Scientist: The target is chicken interferon type A3: CNHLRPQDATFSHDSLQLFRDMAPTLLQLCPQHNASCSFNDTILDTSNTRQADKTTHDILQHLFKILSSPSTPAHWNDSQRQSLLNRIHRYTQHLEQCLDSSDTRSRTRWPRNLHLTIKKHFSCLHTFLQDNDYSACAWEHVRLQARAWFLHIHNLTGNTRT

The starting minibinder is: DWLEFPMLLSKNEYSPKARPLYIKIIKAMIKVFSSFDDPISKELAKLLKEQEKKVDKYTKEQLQTIVQQALDKLSPEQFKEFMKIFNQ

This is the structural model for those sequences.
């Protein structure tokens, strides 16, 4: 879908770098805070470029919501957070345009259970934050999970090239 | 590569060899952070040494959390040094 544009080829790497810069890790290790929001990443495996683009779009929409939350820690860099959110927004708009132009009568041909599984994971993260009163350690676990999702997106874009 | 190493750990989290791997990584990161003089590296080395003393009390998932948190704190220079030590 977007394999020809230079700015899109480095999206996952650049976004992960921005994420690290905006959300510096705590000078505190949090081994006792366990989110219990496991996700079997084998359901993401696909050689279908259209499915990978739809999955990437779905994940990025959830990442946008959680990273735009007003409860994000005050010590996160707001300027870099806004830059990351803008980059995610522009990339998802590109995916929408590309997906619409390639198949305007598209039914949901990617597995519906994948969409729901992704939604359940992000709902679990939201509940985890609520249950832990949006503490710094709870946000640290969520930050690490968000990084894992950017890594999944990197894998999706690397595995679907033609 | 600093993107691929955390991804590799995620793929191996259910492996029966994951626990020894996480302990090896913690030990390597202690060496890396101890070799740098800045206050943040000194504090991270101290925190990791305290966690190393408790590794028998942690689950595999808790060890993974410690490892992923600490890997995320490595600078590019520190990551290069970490990879040298880890691959010995």
């Amino acid at each position: 879908c977007n394999h020809l544009r230079p700015q899109d080829a480095t999206f996952s790497h650049d976004s992960l770098q921005l994420f690290r810069d905006m959300a510096p890790t705590l000078l505190q290790l949090c081994p006792q805070h366990n989110a219990s929001c496991s996700f079997n990443d084998t359901i993401l495996d696909t050689s279908n470029t259209r499915q990978a683009d739809k999955t990437t779009h779905d994940i990025l929409q959830h990442l946008f919501k959680i990273l735009s939350s007003p409860s994000t820690p005050a010590h996160w860099n707001d300027s870099q957070r806004q830059s990351l959110l803008n980059r995610i927004h522009r990339y998802t708009q590109h995916l929408e345009q590309c997906l619409d132009s390639s198949d305007t009568r598209s039914r949901t041909r990617w597995p519906r259970n994948l969409h729901l599984t992704i939604k359940k994971h992000f709902s679990c993260l939201h509940t985890f934050l609520q249950d832990n009163d949006y503490s710094a350690c709870a946000w640290e676990h969520v930050r690490l999970q968000a990084r894992a999702w950017f890594l999944h997106i990197h894998n999706l874009t690397g595995n679907t090239r033609t | 590569d600093w993107l691929e190493f955390p991804m590799l750990l995620s793929k191996n989290e259910y492996s029966p060899k994951a626990r020894p791997l996480y302990i090896k990584i913690i030990k390597a990161m202690i060496k890396v952070f101890s070799s740098f003089d800045d206050p943040i590296s000194k504090e991270l080395a101290k925190l990791l040494k305290e966690q190393e003393k408790k590794v028998d009390k942690y689950t595999k998932e808790q060890l993974q959390t410690i490892v992923q948190q600490a890997l995320d704190k490595l600078s590019p220079e520190q990551f290069k040094e970490f990879m040298k030590i880890f691959n010995q």

Colleague: Every structure and binding outcome here is computed rather than measured.

Scientist: The first round is Gln62→Trp, in the binder's fourth helix. The glutamine rests on target Pro31 and hydrogen-bonds to its backbone. Does the swap improve the binder?

Colleague: It appears not; predicted binding worsens. The tryptophan cannot be placed reliably, so the cause is uncertain, though its bulk may fit poorly beside this target loop. The starting design remains the incumbent.

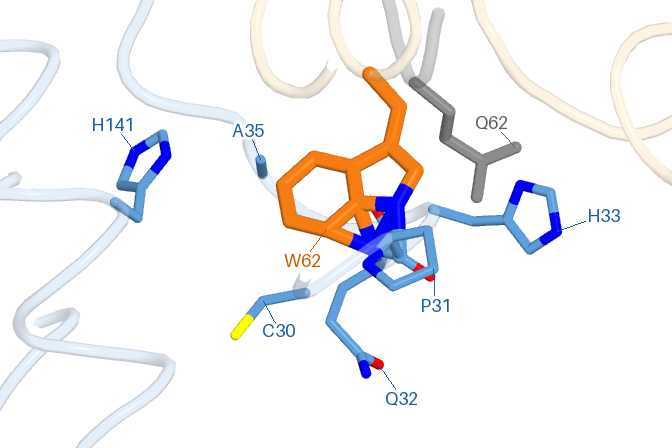
Gln62→Trp is shown near target Pro31, Gln32 and His33, with the old side chain gray, the new one orange and target residues blue. The close-ups each come from a single predicted structure, whose polar contacts are dashed; the discussion ignores those that don't recur across predictions.

Scientist: In the first helix, binder Leu3 touches target His13, Leu16 and Leu151. Does Leu3→Ile bind more tightly or more loosely than the incumbent?

Colleague: Slightly more loosely, by prediction, so the incumbent stays. Isoleucine keeps target His13 and Leu16 but trades Leu151 for His154. Branching nearer the backbone may make it fit this patch a little less well.

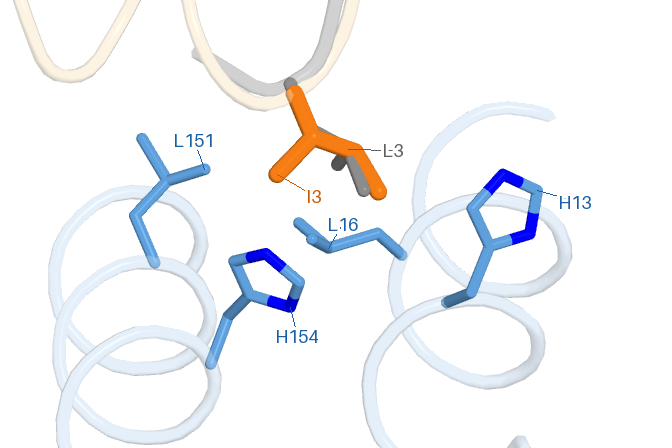
Leu3→Ile is shown with target His13, Leu16, Leu151 and His154.

Scientist: Take Leu3→Ile + Ser10→Glu. The leucine has those same three partners, while the serine, further along the helix, has no steady one. Tighter, looser or the same?

Colleague: Looser, as modelled, and the pair is dropped. Ile3 retains only target His13, and Glu10 grazes target Asp41 and Ala148. Since isoleucine alone costs little, glutamate probably adds a penalty, perhaps through repulsion from the aspartate.

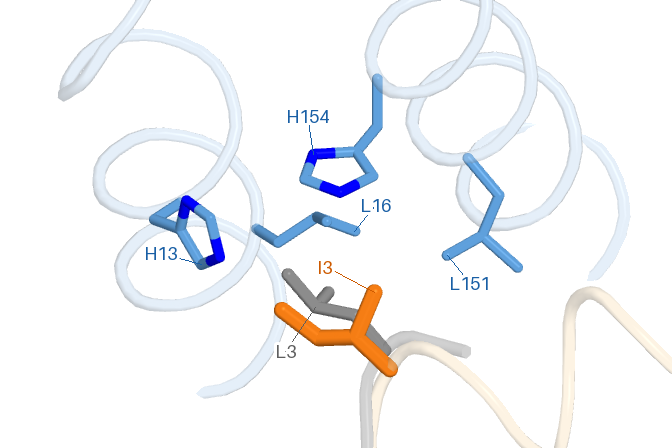
The Leu3→Ile swap of this pair appears with target His13, Leu16, Leu151 and His154.

Scientist: Binder Trp2, also in the first helix, lies against target Arg20. Would Trp2→Phe hurt the grip?

Colleague: No, binding is expected to hold steady. Phenylalanine settles against target Arg147 instead, so one pairing of an aromatic ring with arginine may substitute for another. The incumbent keeps its tryptophan.

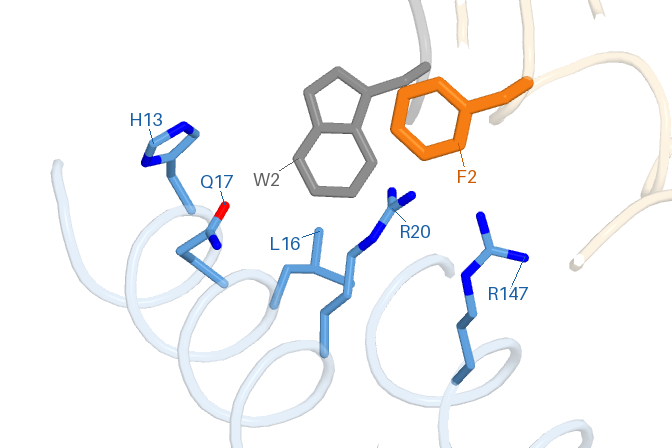
Trp2→Phe is shown with target residues including Arg20 and Arg147.

Scientist: Now Leu3→Ile + Thr65→Phe. Leu3 sits on target His13, Leu16 and Leu151, while Thr65, in the fourth helix, only brushes target Cys30, His141 and Leu144. Keep or toss?

Colleague: Keep; predicted binding improves, and both swaps enter the incumbent. Phe65 nestles among target Cys30, Gln32, His141 and Leu144, while Ile3 touches target Leu16 and Leu151. Isoleucine alone is slightly unfavorable, so the gain points to phenylalanine. Its ring probably fills space that threonine leaves open, burying nonpolar surface between a target loop and helix.

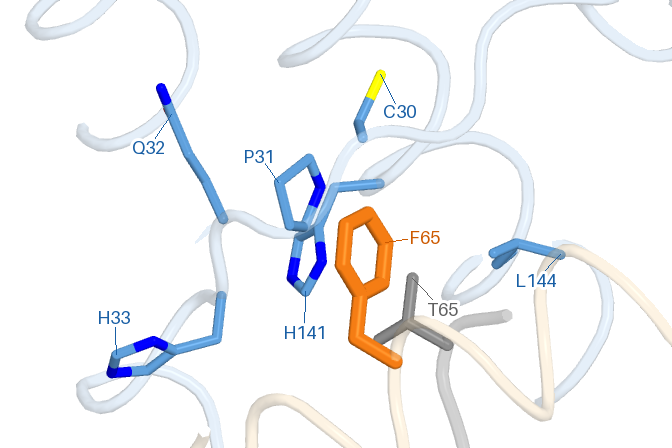
Thr65→Phe is shown with target Cys30, Gln32, His141 and Leu144.

Scientist: Binder Phe65 has those four partners. Lys73, on the same helix, touches target Thr25 and Leu29, hydrogen-bonds to the Leu26 backbone and forms a salt bridge with Glu140. Would Phe65→Val + Lys73→Gln make binding worse or better?

Colleague: Worse, in the prediction, so neither is kept. Valine loses target Gln32. Glutamine preserves the contacts with target Thr25 and Leu26 but gives up Leu29 and the salt bridge. Reduced packing and the missing charge are both plausible causes, and this round cannot separate them.

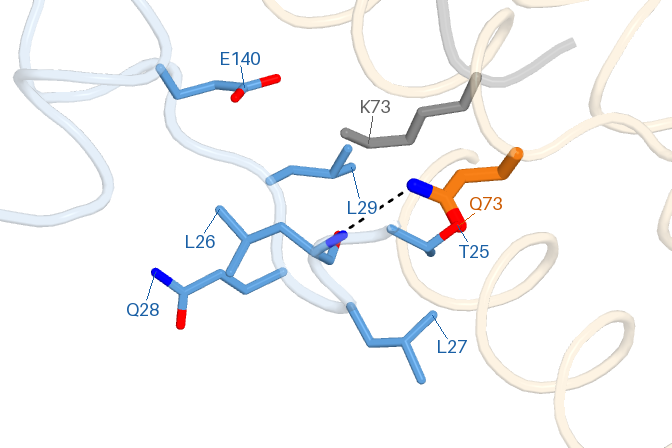
Lys73→Gln is shown with target Thr25, Leu26, Leu29 and Glu140.

Scientist: Binder Glu13, in the first helix, makes no lasting contact with the target. Is the binder improved by Glu13→Lys?

Colleague: It appears so; computed binding is better, and Lys13 joins the incumbent. It only skims target Phe39, so direct contacts don't explain the gain. Reversing the charge may suit the neighborhood of the target's acidic Asp41.

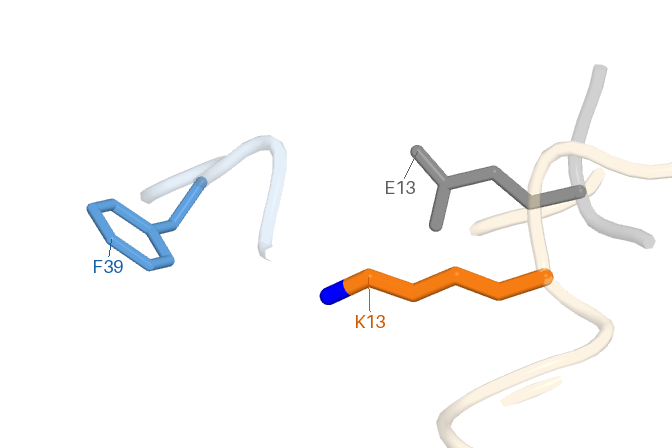
Glu13→Lys is shown beside target Phe39.

Scientist: Back in the fourth helix, Gln62 now leans on target Gln32. Binder Gln69 touches target Leu29 and Cys30 and hydrogen-bonds to the latter's backbone. Does Gln62→Ile + Gln69→Val bind more tightly or more loosely?

Colleague: Far more loosely, by prediction, and the incumbent stands. Ile62 meets target His33, and Val69 touches target Leu29 and Leu144. Valine's side chain cannot form the hydrogen bond, which may matter, but neither swap is isolated here. Binder Tyr14 also loses its bond to target Phe39 and its contact with Asn40.

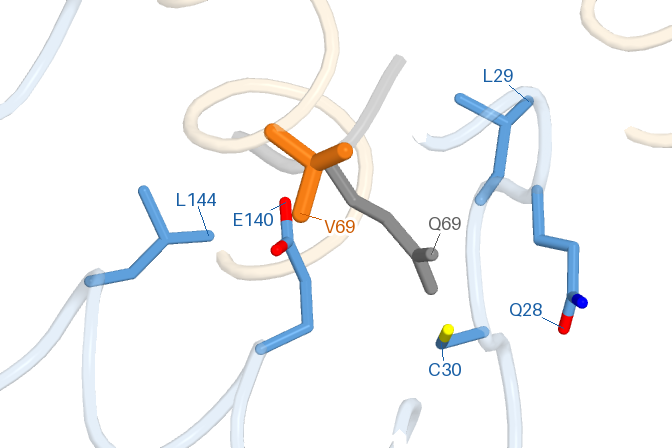
Gln69→Val is shown with target Leu29, Cys30, Glu140 and Leu144.

Scientist: Then give a verdict on Gln69→Tyr alone, replacing the same glutamine on target Leu29 and Cys30: tighter, looser or the same?

Colleague: Looser, as computed, so Gln69 stays. Tyrosine lies against target Leu29 and Glu140 and bonds to the backbone of Leu26 instead of Cys30. The likely lesson is that a hydrogen bond's position matters, and glutamine has the reach and shape for this one. Binder Tyr14 loses the same contacts again, which may contribute.

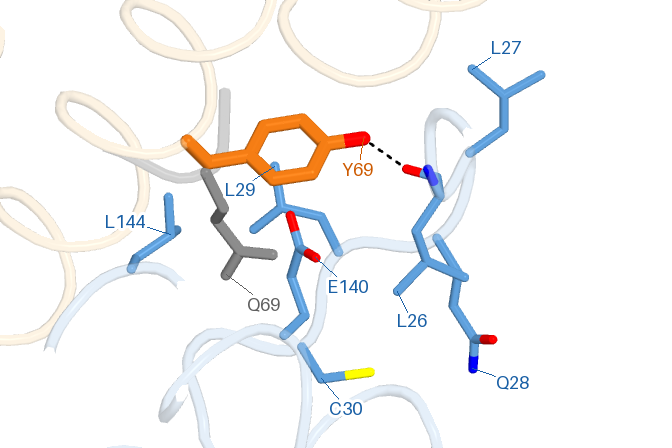
Gln69→Tyr is shown with target Leu26, Leu29, Cys30 and Glu140.

Scientist: Binder Gln62 rests on target Gln32, and binder Phe65 currently sits among target Cys30, His33, His141 and Leu144. Would Gln62→Asn + Phe65→Asn hurt the grip?

Colleague: Yes, it is predicted to weaken slightly, and the pair is set aside. The binder shifts its pose. Both asparagines touch target Pro31 and bond to its backbone, and Asn65 also bonds to the backbone of target His33. These polar contacts may partly repay the lost ring packing, though each swap's share is unknown.

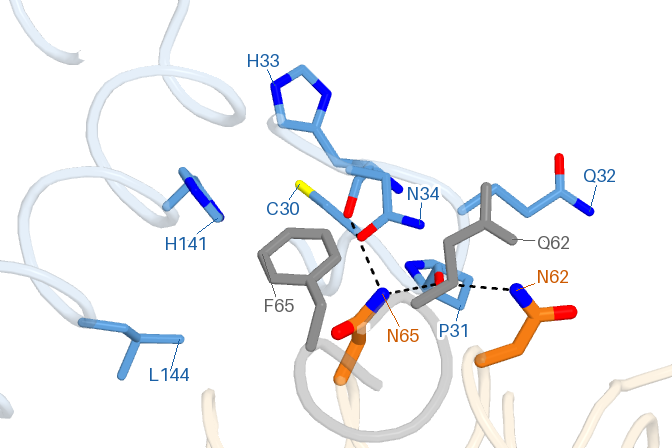
Gln62→Asn + Phe65→Asn is shown with target Pro31, Gln32, His33, His141 and Leu144.

Scientist: Tyr14, in the loop after the binder's first helix, lies against target Phe39 and Asn40 and hydrogen-bonds to the Phe39 backbone. Tyr14→Asn: keep or toss?

Colleague: Toss; modelled binding is far worse. Asparagine finds no stable partner, and elsewhere binder Trp2 leaves target Arg20 while binder Tyr58 and Gln62 leave target Gln32. The short side chain probably cannot reach the target loop, and losing that hold may unsettle the wider interface.

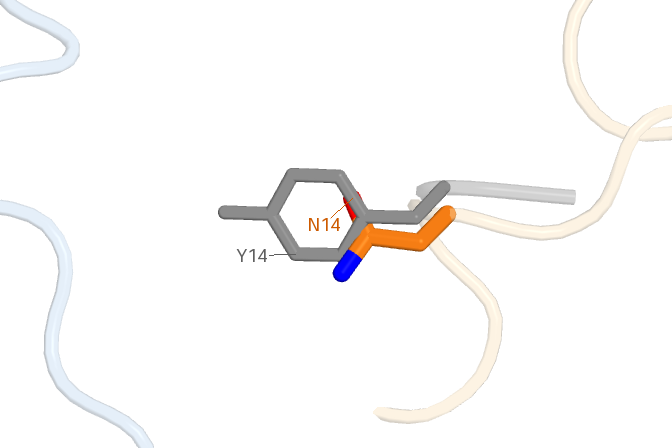
Tyr14→Asn is shown with the old binder laid onto the new pose and no target residue near enough to draw.

Scientist: Binder Pro6, in the first helix, scarcely reaches target Leu151. Hypothetically, would Pro6→Tyr make binding worse or better?

Colleague: Better, by prediction, and Tyr6 goes into the incumbent. It presses against target Arg147 and Leu151, and binder Trp2 gains a hydrogen bond to target Gln17, although binder Lys73 loses its salt bridge to target Glu140. A broad ring suits both arginine's flat end and leucine's nonpolar surface, which may explain the gain. Removing proline could also steady the helix.

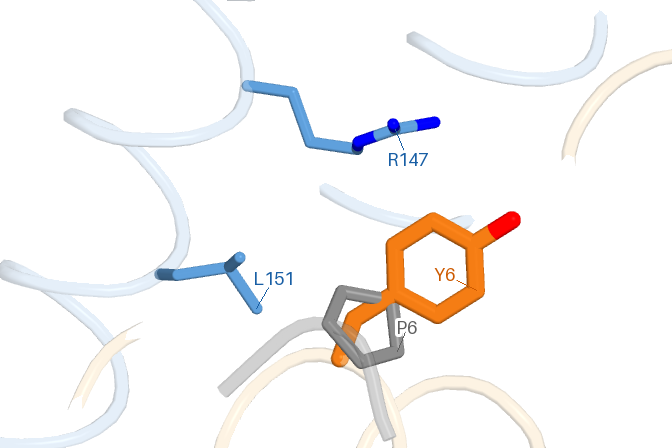
Pro6→Tyr is shown with target Arg147 and Leu151.

Scientist: In this incumbent, Tyr14 still bonds to the backbone of target Phe39 and touches Asn40. Is the binder improved by Tyr14→Lys?

Colleague: It appears not; predicted binding is about the same, so Tyr14 stays. Lys14 makes only glancing contact with those two residues, but binder Lys13 gains a salt bridge to target Asp41. That may compensate for the lost bond. Tyrosine therefore looks replaceable here, though the asparagine variant lacks Tyr6, making the comparison imperfect.

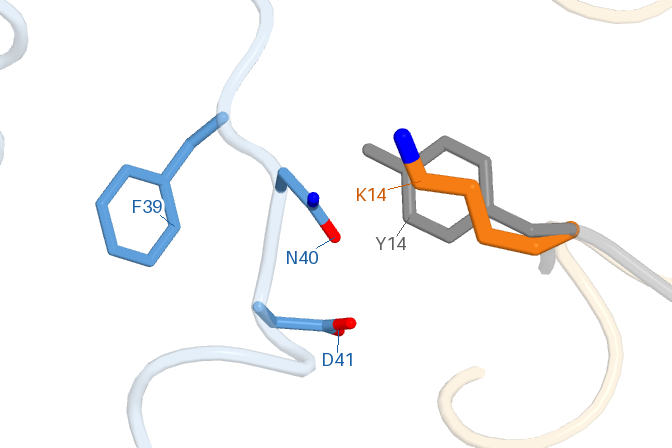
Tyr14→Lys is shown with target Phe39, Asn40 and Asp41.

Scientist: Binder Ile3 now touches target His13 and Leu16. What is the verdict on Ile3→Phe: tighter, looser or the same?

Colleague: About the same, as modelled, and Ile3 stays. Phenylalanine keeps both partners and adds target Leu151 and His154. However, binder Tyr6 loses target Leu151, and binder Trp2 loses target Leu16 and its bond to Gln17. The larger ring seems to gain contact at its neighbors' expense.

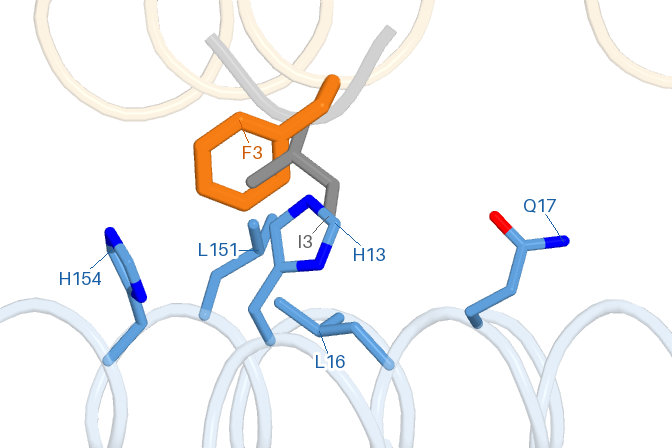
Ile3→Phe is shown with target His13, Leu16, Gln17, Leu151 and His154.

Scientist: Which design ranks best overall?

Colleague: The one carrying Leu3→Ile + Pro6→Tyr + Glu13→Lys + Thr65→Phe, which has a confidently modelled interface and is predicted to bind far better than the start. Its sequence is: DWIEFYMLLSKNKYSPKARPLYIKIIKAMIKVFSSFDDPISKELAKLLKEQEKKVDKYTKEQLQFIVQQALDKLSPEQFKEFMKIFNQ

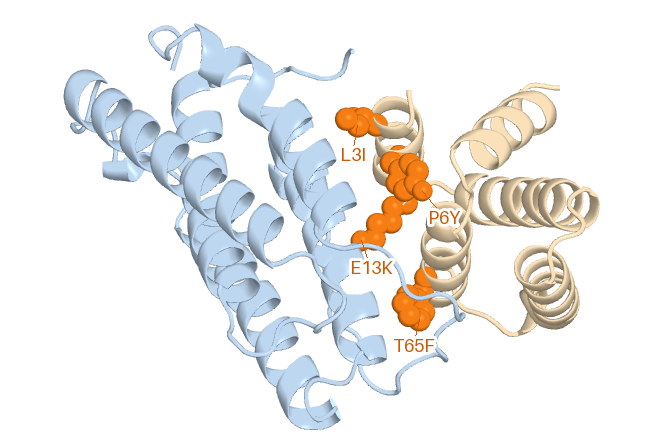
The final complex shows the target in pale blue and the binder in pale orange, with side chains that differ from the start as orange spheres.

Scientist: So what does this target want from a binder?

Colleague: The predictions favor aromatic rings where small side chains leave surface uncovered: binder Phe65 against target Cys30, His141 and Leu144, and binder Tyr6 against target Arg147 and Leu151. The first helix accepts either tryptophan or phenylalanine at position 2 and several hydrophobic residues at 3, while its Met7 covers target Leu151, His154 and Asn155.

They also favor well-placed polar groups. Binder Gln69 and Lys73 hold the target backbone between Leu26 and Cys30, and binder Asp72, never varied, pairs with target Arg143 and Arg147. Near target Phe39 and Asp41, lysine beats glutamate at binder position 13, and either tyrosine or lysine serves at 14.

On the binder, the predictions argue against glutamate at 10, asparagine at 14, tryptophan at 62 and tyrosine at 69. The paired swaps that remove Phe65 or Gln69 also fare worse, though the blame there cannot be assigned to one position.